Client: The target is the sulfur carrier protein ThiS from Endozoicomonadaceae: MNILVNNQSVSLDKDTTLTGLLKHLKQPQSSIALAVNQQVISRSLWDTHTIKESDHITLITATAGG

The starting antibody Fv, numbered sequentially along each chain, is: VH: QVQLQQSGTELVMPGASVKMSCKASGYTFTSYSMHWVKQRPGQGLEWIGSIFPGYRVISHNEKFKGKATLTVDESSSTAYMQLSSLTSEDSAVYFCSRGGINPYLLEYWGQGTSVTVSS VL: DIVLTQSPAILSVSPGERVSFSCRASQNIDEYLHWYQQRTNESPRLIIKYADELESGIPSRFSGSGSGTDFTLSINSVESEDIADYYCQQSSDDPITFGGGTKLELK

Consultant: All structures and binding effects here come from computation, not measurement.

Client: What does heavy-chain Ser50→Gln do in the first round?

Consultant: Predicted stability is essentially unchanged. Like serine, glutamine touches and hydrogen-bonds to target Thr61 from CDR-H2. Some contacts elsewhere drop away, and the longer side chain brings no advantage, so the starting design remains the running best.

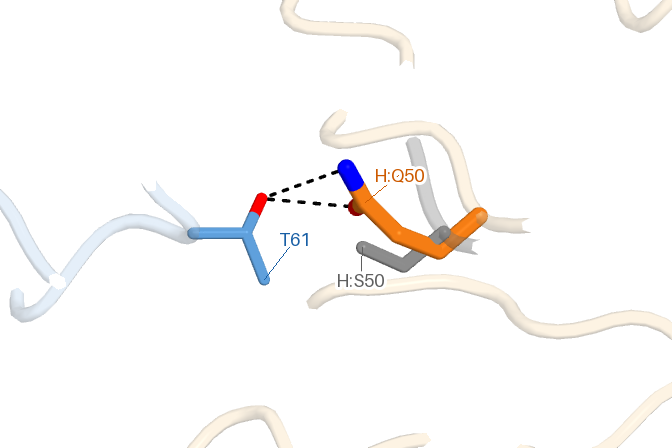
Heavy-chain Ser50→Gln beside target Thr61, with the old side chain gray, the new one orange and target residues blue. Throughout, dashed lines are the polar contacts of just the one model drawn; the discussion ignores those that don't recur across predictions.

Client: How about heavy-chain Tyr55→Thr/light-chain Tyr32→Asn?

Consultant: That pair is predicted to destabilize the complex severely. Heavy-chain Tyr55 covers target Ala35, Thr58 and Ile60, while light-chain Tyr32 rests against target Lys26 and Pro28. The variant has no reliable placement. Losing broad aromatic surfaces may explain this, but neither swap can be singled out.

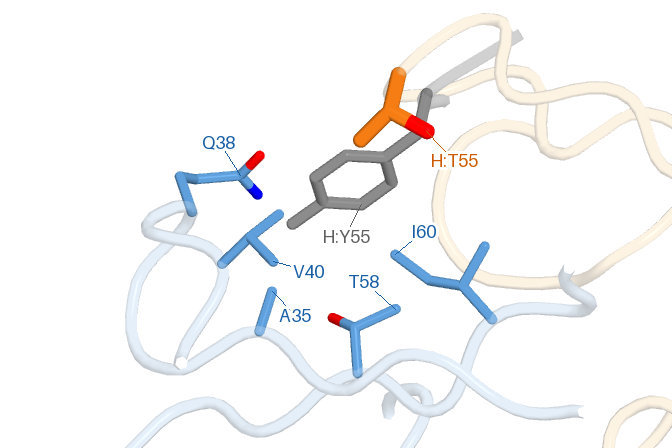
Heavy-chain Tyr55→Thr near target Ala35, Thr58 and Ile60.

Client: And heavy-chain Phe52→Tyr?

Consultant: The prediction is strong destabilization. This CDR-H2 ring lies against target Thr58 and Ile60. Tyrosine adds only a hydroxyl, yet the binding geometry becomes uncertain. Perhaps the site has no room or hydrogen-bond partner for it.

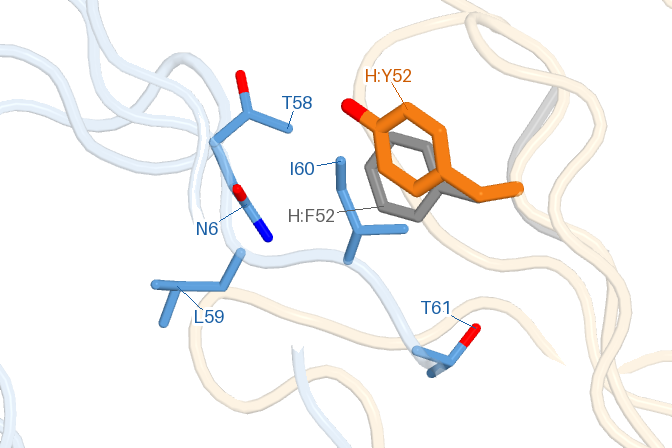
Heavy-chain Phe52→Tyr near target Thr58 and Ile60.

Client: What happens with heavy-chain Pro103→Ala?

Consultant: Computed stability stays about level. Proline in CDR-H3 touches target Leu59 and Thr61. Alanine gives up that packing but hydrogen-bonds to target Gln27 through its backbone, which may compensate. Proline stays.

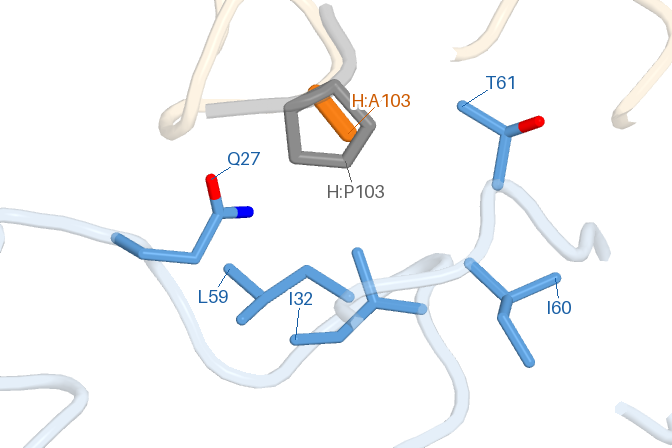
Heavy-chain Pro103→Ala near target Gln27, Leu59 and Thr61.

Client: What about heavy-chain Ser31→Leu?

Consultant: It is predicted to destabilize the complex. This CDR-H1 serine uses its backbone to hydrogen-bond to target Asn6. Leucine could do so in principle, but its model is too uncertain to read. Its bulk may suit this polar turn poorly.

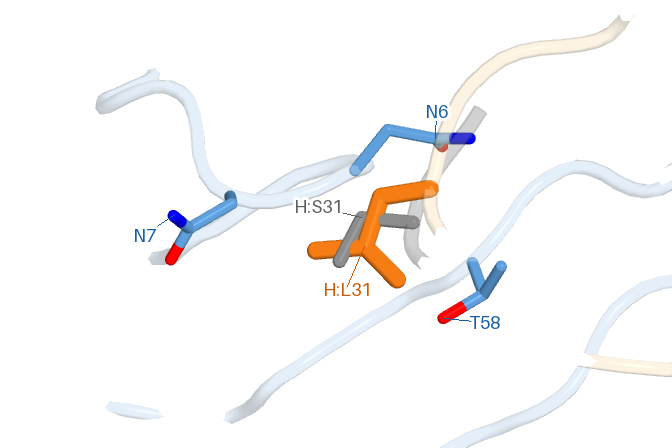
Heavy-chain Ser31→Leu near target Asn6 and Asn7.

Client: And heavy-chain Pro103→Val?

Consultant: No real shift in stability is predicted. Valine keeps proline's contacts with target Leu59 and Thr61 and adds a backbone hydrogen bond to target Gln27. The position seems to tolerate various small nonpolar residues, and the running best is unchanged.

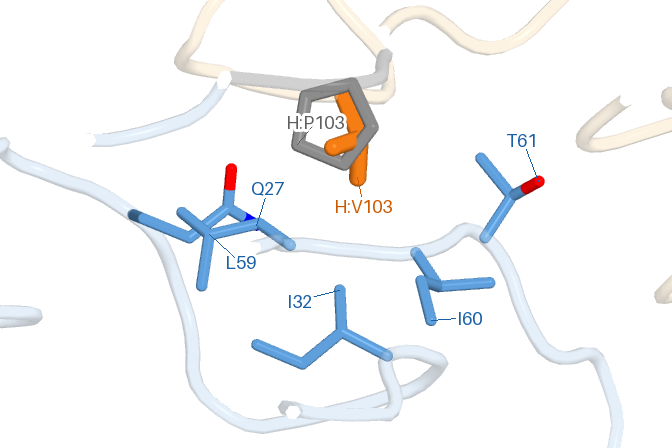
Heavy-chain Pro103→Val near target Gln27, Leu59 and Thr61.

Client: How does heavy-chain Tyr104→Ser fare?

Consultant: The modelled complex is destabilized. This CDR-H3 tyrosine touches target Ser31, Ile32 and Thr61 and hydrogen-bonds to the backbone of target Ser31 and Ala62. No dependable arrangement emerges with serine, whose hydroxyl probably cannot reach as far.

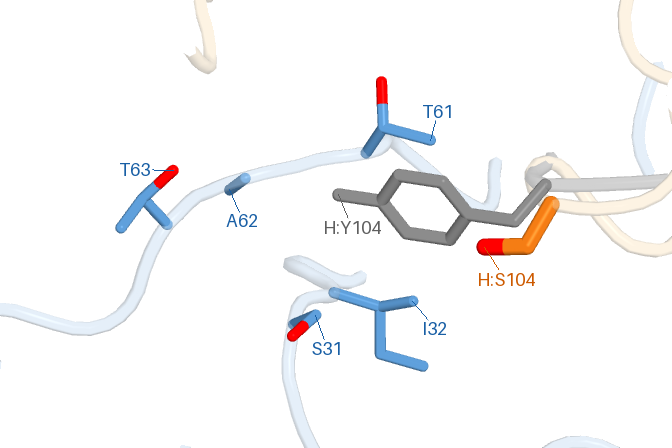
Heavy-chain Tyr104→Ser near target Ser31, Ile32, Thr61 and Ala62.

Client: What comes of heavy-chain Ser59→Thr?

Consultant: This swap is predicted to stabilize the complex and becomes the running best. The CDR-H2 serine touches target Thr63 and hydrogen-bonds to the backbone of target Ala62 and Thr63. Threonine loses those bonds but nestles against both residues, so its extra methyl group may improve the fit.

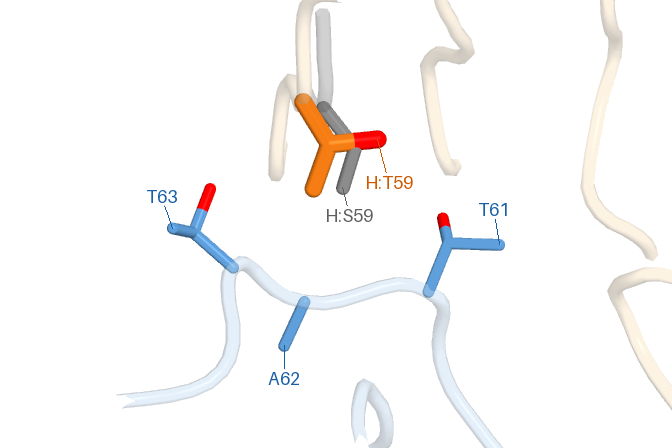
Heavy-chain Ser59→Thr near target Ala62 and Thr63.

Client: On that design, what does heavy-chain Tyr104→His do?

Consultant: Destabilization is predicted. Histidine still touches target Ser31 and Thr61, but loses tyrosine's contact with target Ile32 and its hydrogen bonds to the target backbone. With the serine result, this suggests that the site needs both a ring and a far-reaching hydroxyl.

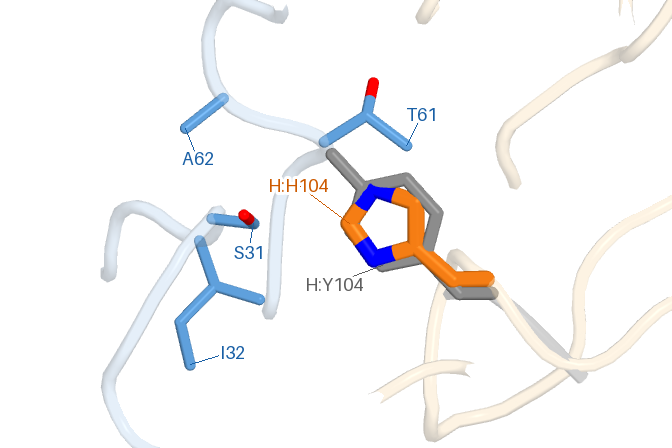
Heavy-chain Tyr104→His near target Ser31, Ile32, Thr61 and Ala62.

Client: And heavy-chain Ser31→Asn?

Consultant: It is expected to destabilize the complex. Asparagine keeps the backbone bond to target Asn6 and now touches target Asn7, but heavy-chain Thr28 loses its hydrogen bond to that same Asn7. Since leucine also fares poorly, size may matter more here than polarity.

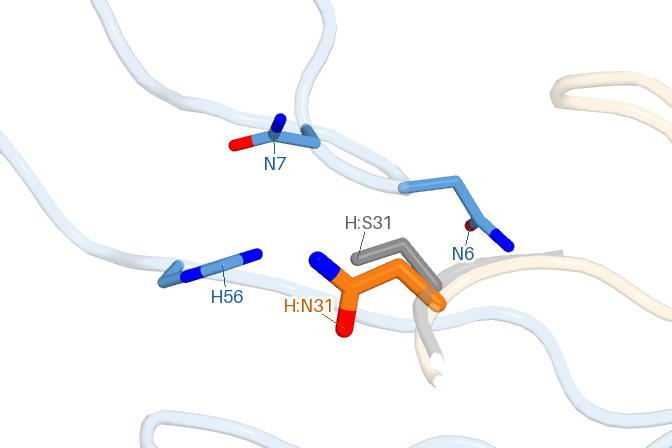
Heavy-chain Ser31→Asn near target Asn6 and Asn7.

Client: What about heavy-chain Ser31→Leu/Ile101→Phe?

Consultant: Together they bring a large predicted destabilization. The serine bonds to target Asn6, and Ile101 in CDR-H3 sits against target Gln8 and Leu25. The new contacts cannot be modelled with confidence. Leucine is already unfavorable alone on the starting design; phenylalanine may add crowding, but is never tested separately.

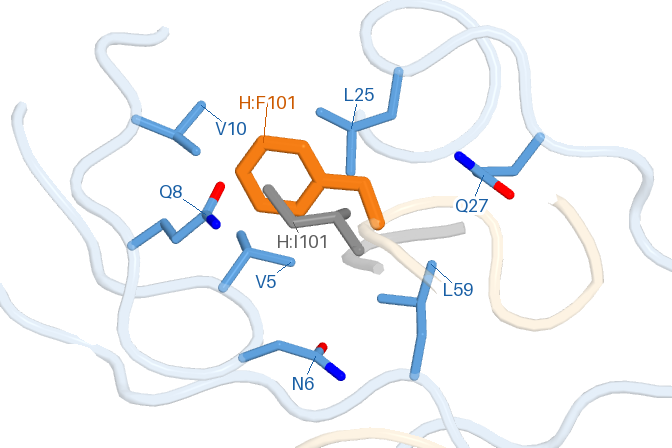
Heavy-chain Ile101→Phe near target Val5, Gln8 and Leu25.

Client: How does heavy-chain Arg56→Gly/light-chain Tyr50→His turn out?

Consultant: The pair is predicted to stabilize the complex greatly, making a new running best. Light-chain Tyr50 in CDR-L2 only leans on target Lys26, whereas histidine also hydrogen-bonds to its backbone. Light-chain Glu53 gains packing against that lysine, and heavy-chain Asn102 gains a bond to the target Leu25 backbone, although heavy-chain Tyr104 lets go of target Ile32 and Ala62. Heavy-chain position 56 has no lasting target contact before or after, but glycine could alter the loop's shape, so the credit belongs to the pair.

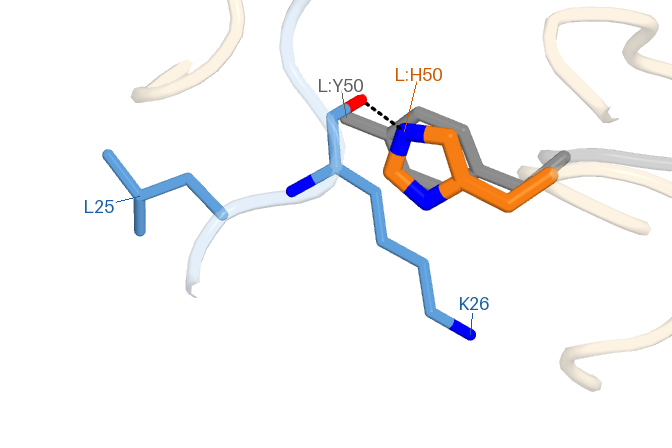
Light-chain Tyr50→His near target Leu25 and Lys26.

Client: From there, what does light-chain His50→Ser do?

Consultant: It destabilizes the predicted complex. Serine still touches target Lys26 but loses the hydrogen bond to its backbone. Histidine's ring nitrogen seems well placed for that bond, and histidine stays.

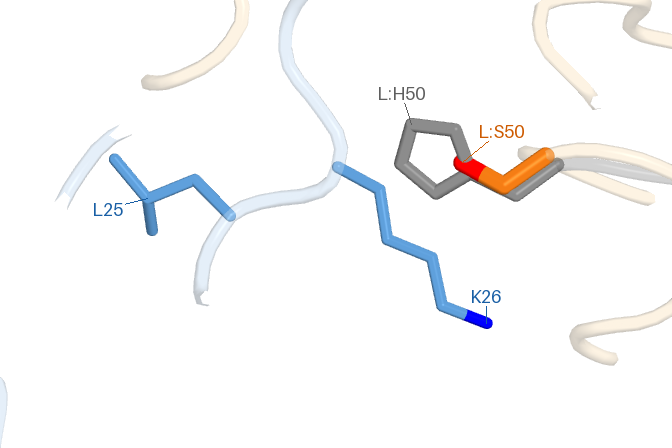
Light-chain His50→Ser near target Leu25 and Lys26.

Client: And heavy-chain Ser33→Asp?

Consultant: Stabilization is predicted, and this becomes the running best. The CDR-H1 serine merely touches target Thr61, while aspartate also hydrogen-bonds to its side chain and backbone. A carboxylate can accept bonds from both the hydroxyl and the amide, which probably explains the gain. Heavy-chain Thr59 now bonds to the target Thr61 backbone too, though a few packing contacts shift elsewhere.

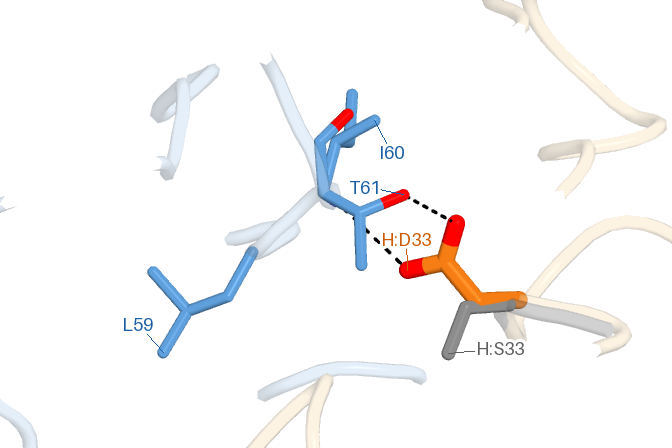
Heavy-chain Ser33→Asp near target Leu59, Ile60 and Thr61.

Client: What happens with heavy-chain Tyr32→Gln/Asn102→Met?

Consultant: The complex is predicted to be sharply destabilized. Glutamine retains tyrosine's bond to the target Asn6 backbone, but loses the packing against target Asn6 and Gln8 and the bond to Gln8. Methionine only touches target Leu25, where asparagine hydrogen-bonds to the Leu25 backbone and to target Gln27. Either loss could be responsible.

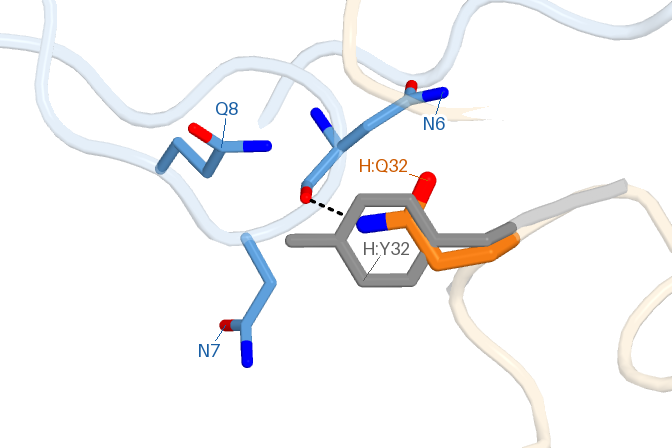
Heavy-chain Tyr32→Gln near target Asn6, Asn7 and Gln8.

Client: And heavy-chain Asn102→Asp alone?

Consultant: The predictions show heavy destabilization. Aspartate touches target Gln27 but loses asparagine's hydrogen bonds to it and to the target Leu25 backbone. The shapes are similar, but aspartate, like methionine, lacks the side-chain donor that a backbone carbonyl needs. Its charge may cost something too.

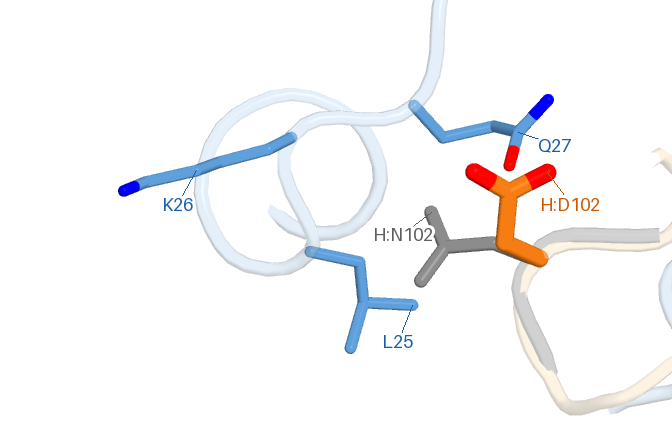
Heavy-chain Asn102→Asp near target Leu25, Lys26 and Gln27.

Client: What about heavy-chain Asp33→Tyr/Thr59→Gln?

Consultant: Those swaps are predicted to destabilize the complex markedly. Both original residues hydrogen-bond to target Thr61, and the threonine also touches target Thr63. The variant's placement is unresolved. Larger side chains may disrupt this compact polar cluster, though their separate effects are unknown.

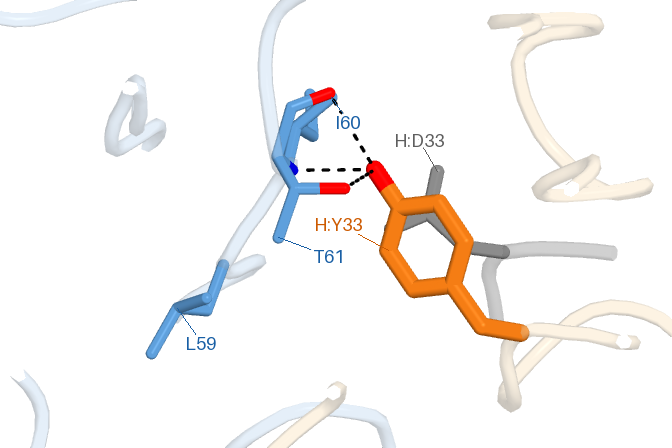
Heavy-chain Asp33→Tyr near target Leu59, Ile60 and Thr61.

Client: Which design is best overall?

Consultant: The one carrying heavy-chain Ser33→Asp/Arg56→Gly/Ser59→Thr and light-chain Tyr50→His. Its interface is confidently modelled, and the complex is predicted to be far more stable than at the start. Its sequence is: VH: QVQLQQSGTELVMPGASVKMSCKASGYTFTSYDMHWVKQRPGQGLEWIGSIFPGYGVITHNEKFKGKATLTVDESSSTAYMQLSSLTSEDSAVYFCSRGGINPYLLEYWGQGTSVTVSS VL: DIVLTQSPAILSVSPGERVSFSCRASQNIDEYLHWYQQRTNESPRLIIKHADELESGIPSRFSGSGSGTDFTLSINSVESEDIADYYCQQSSDDPITFGGGTKLELK

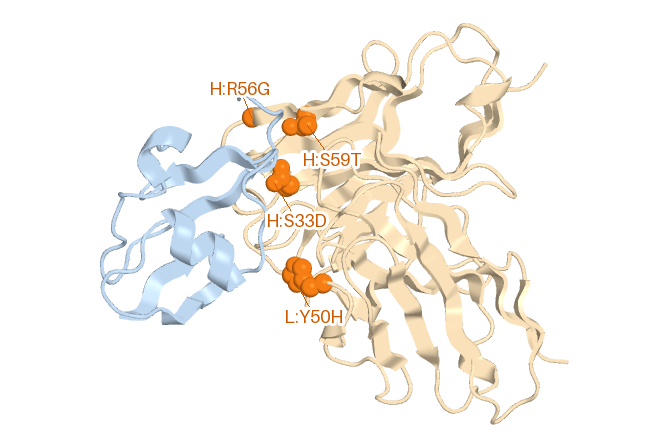
The whole final complex, with the target pale blue, the binder pale orange and side chains that differ from the start as orange spheres.

Client: So what does this target want from a binder?

Consultant: The predictions favor well-placed hydrogen bonds, often to the target backbone, around a nonpolar patch. Target Thr61 suits compact polar partners, namely heavy-chain Asp33 and Thr59, with serine or glutamine at heavy-chain 50. Target Leu25 to Gln27 favors side chains that can donate hydrogen bonds, heavy-chain Asn102 and light-chain His50, alongside light-chain Glu53's salt bridge to target Lys26. Heavy-chain Gly56 accompanies the large gain, but its own contribution is unknown.

The patch around target Thr58 and Ile60 favors heavy-chain Phe52, flanked by heavy-chain Tyr55, while heavy-chain 103 accepts proline, alanine or valine. Target Ser31 and Thr61 suit heavy-chain Tyr104, and the turn from target Asn6 to Gln8 suits a small heavy-chain Ser31, with heavy-chain Tyr32 and Ile101 beside it.

On the heavy chain, the predictions argue against a hydroxyl on Phe52, more bulk at 31, a shorter residue at 104 and aspartate at 102. The case for keeping heavy-chain Tyr32, Tyr55 and Ile101 and light-chain Tyr32 is less certain, since it rests on paired swaps.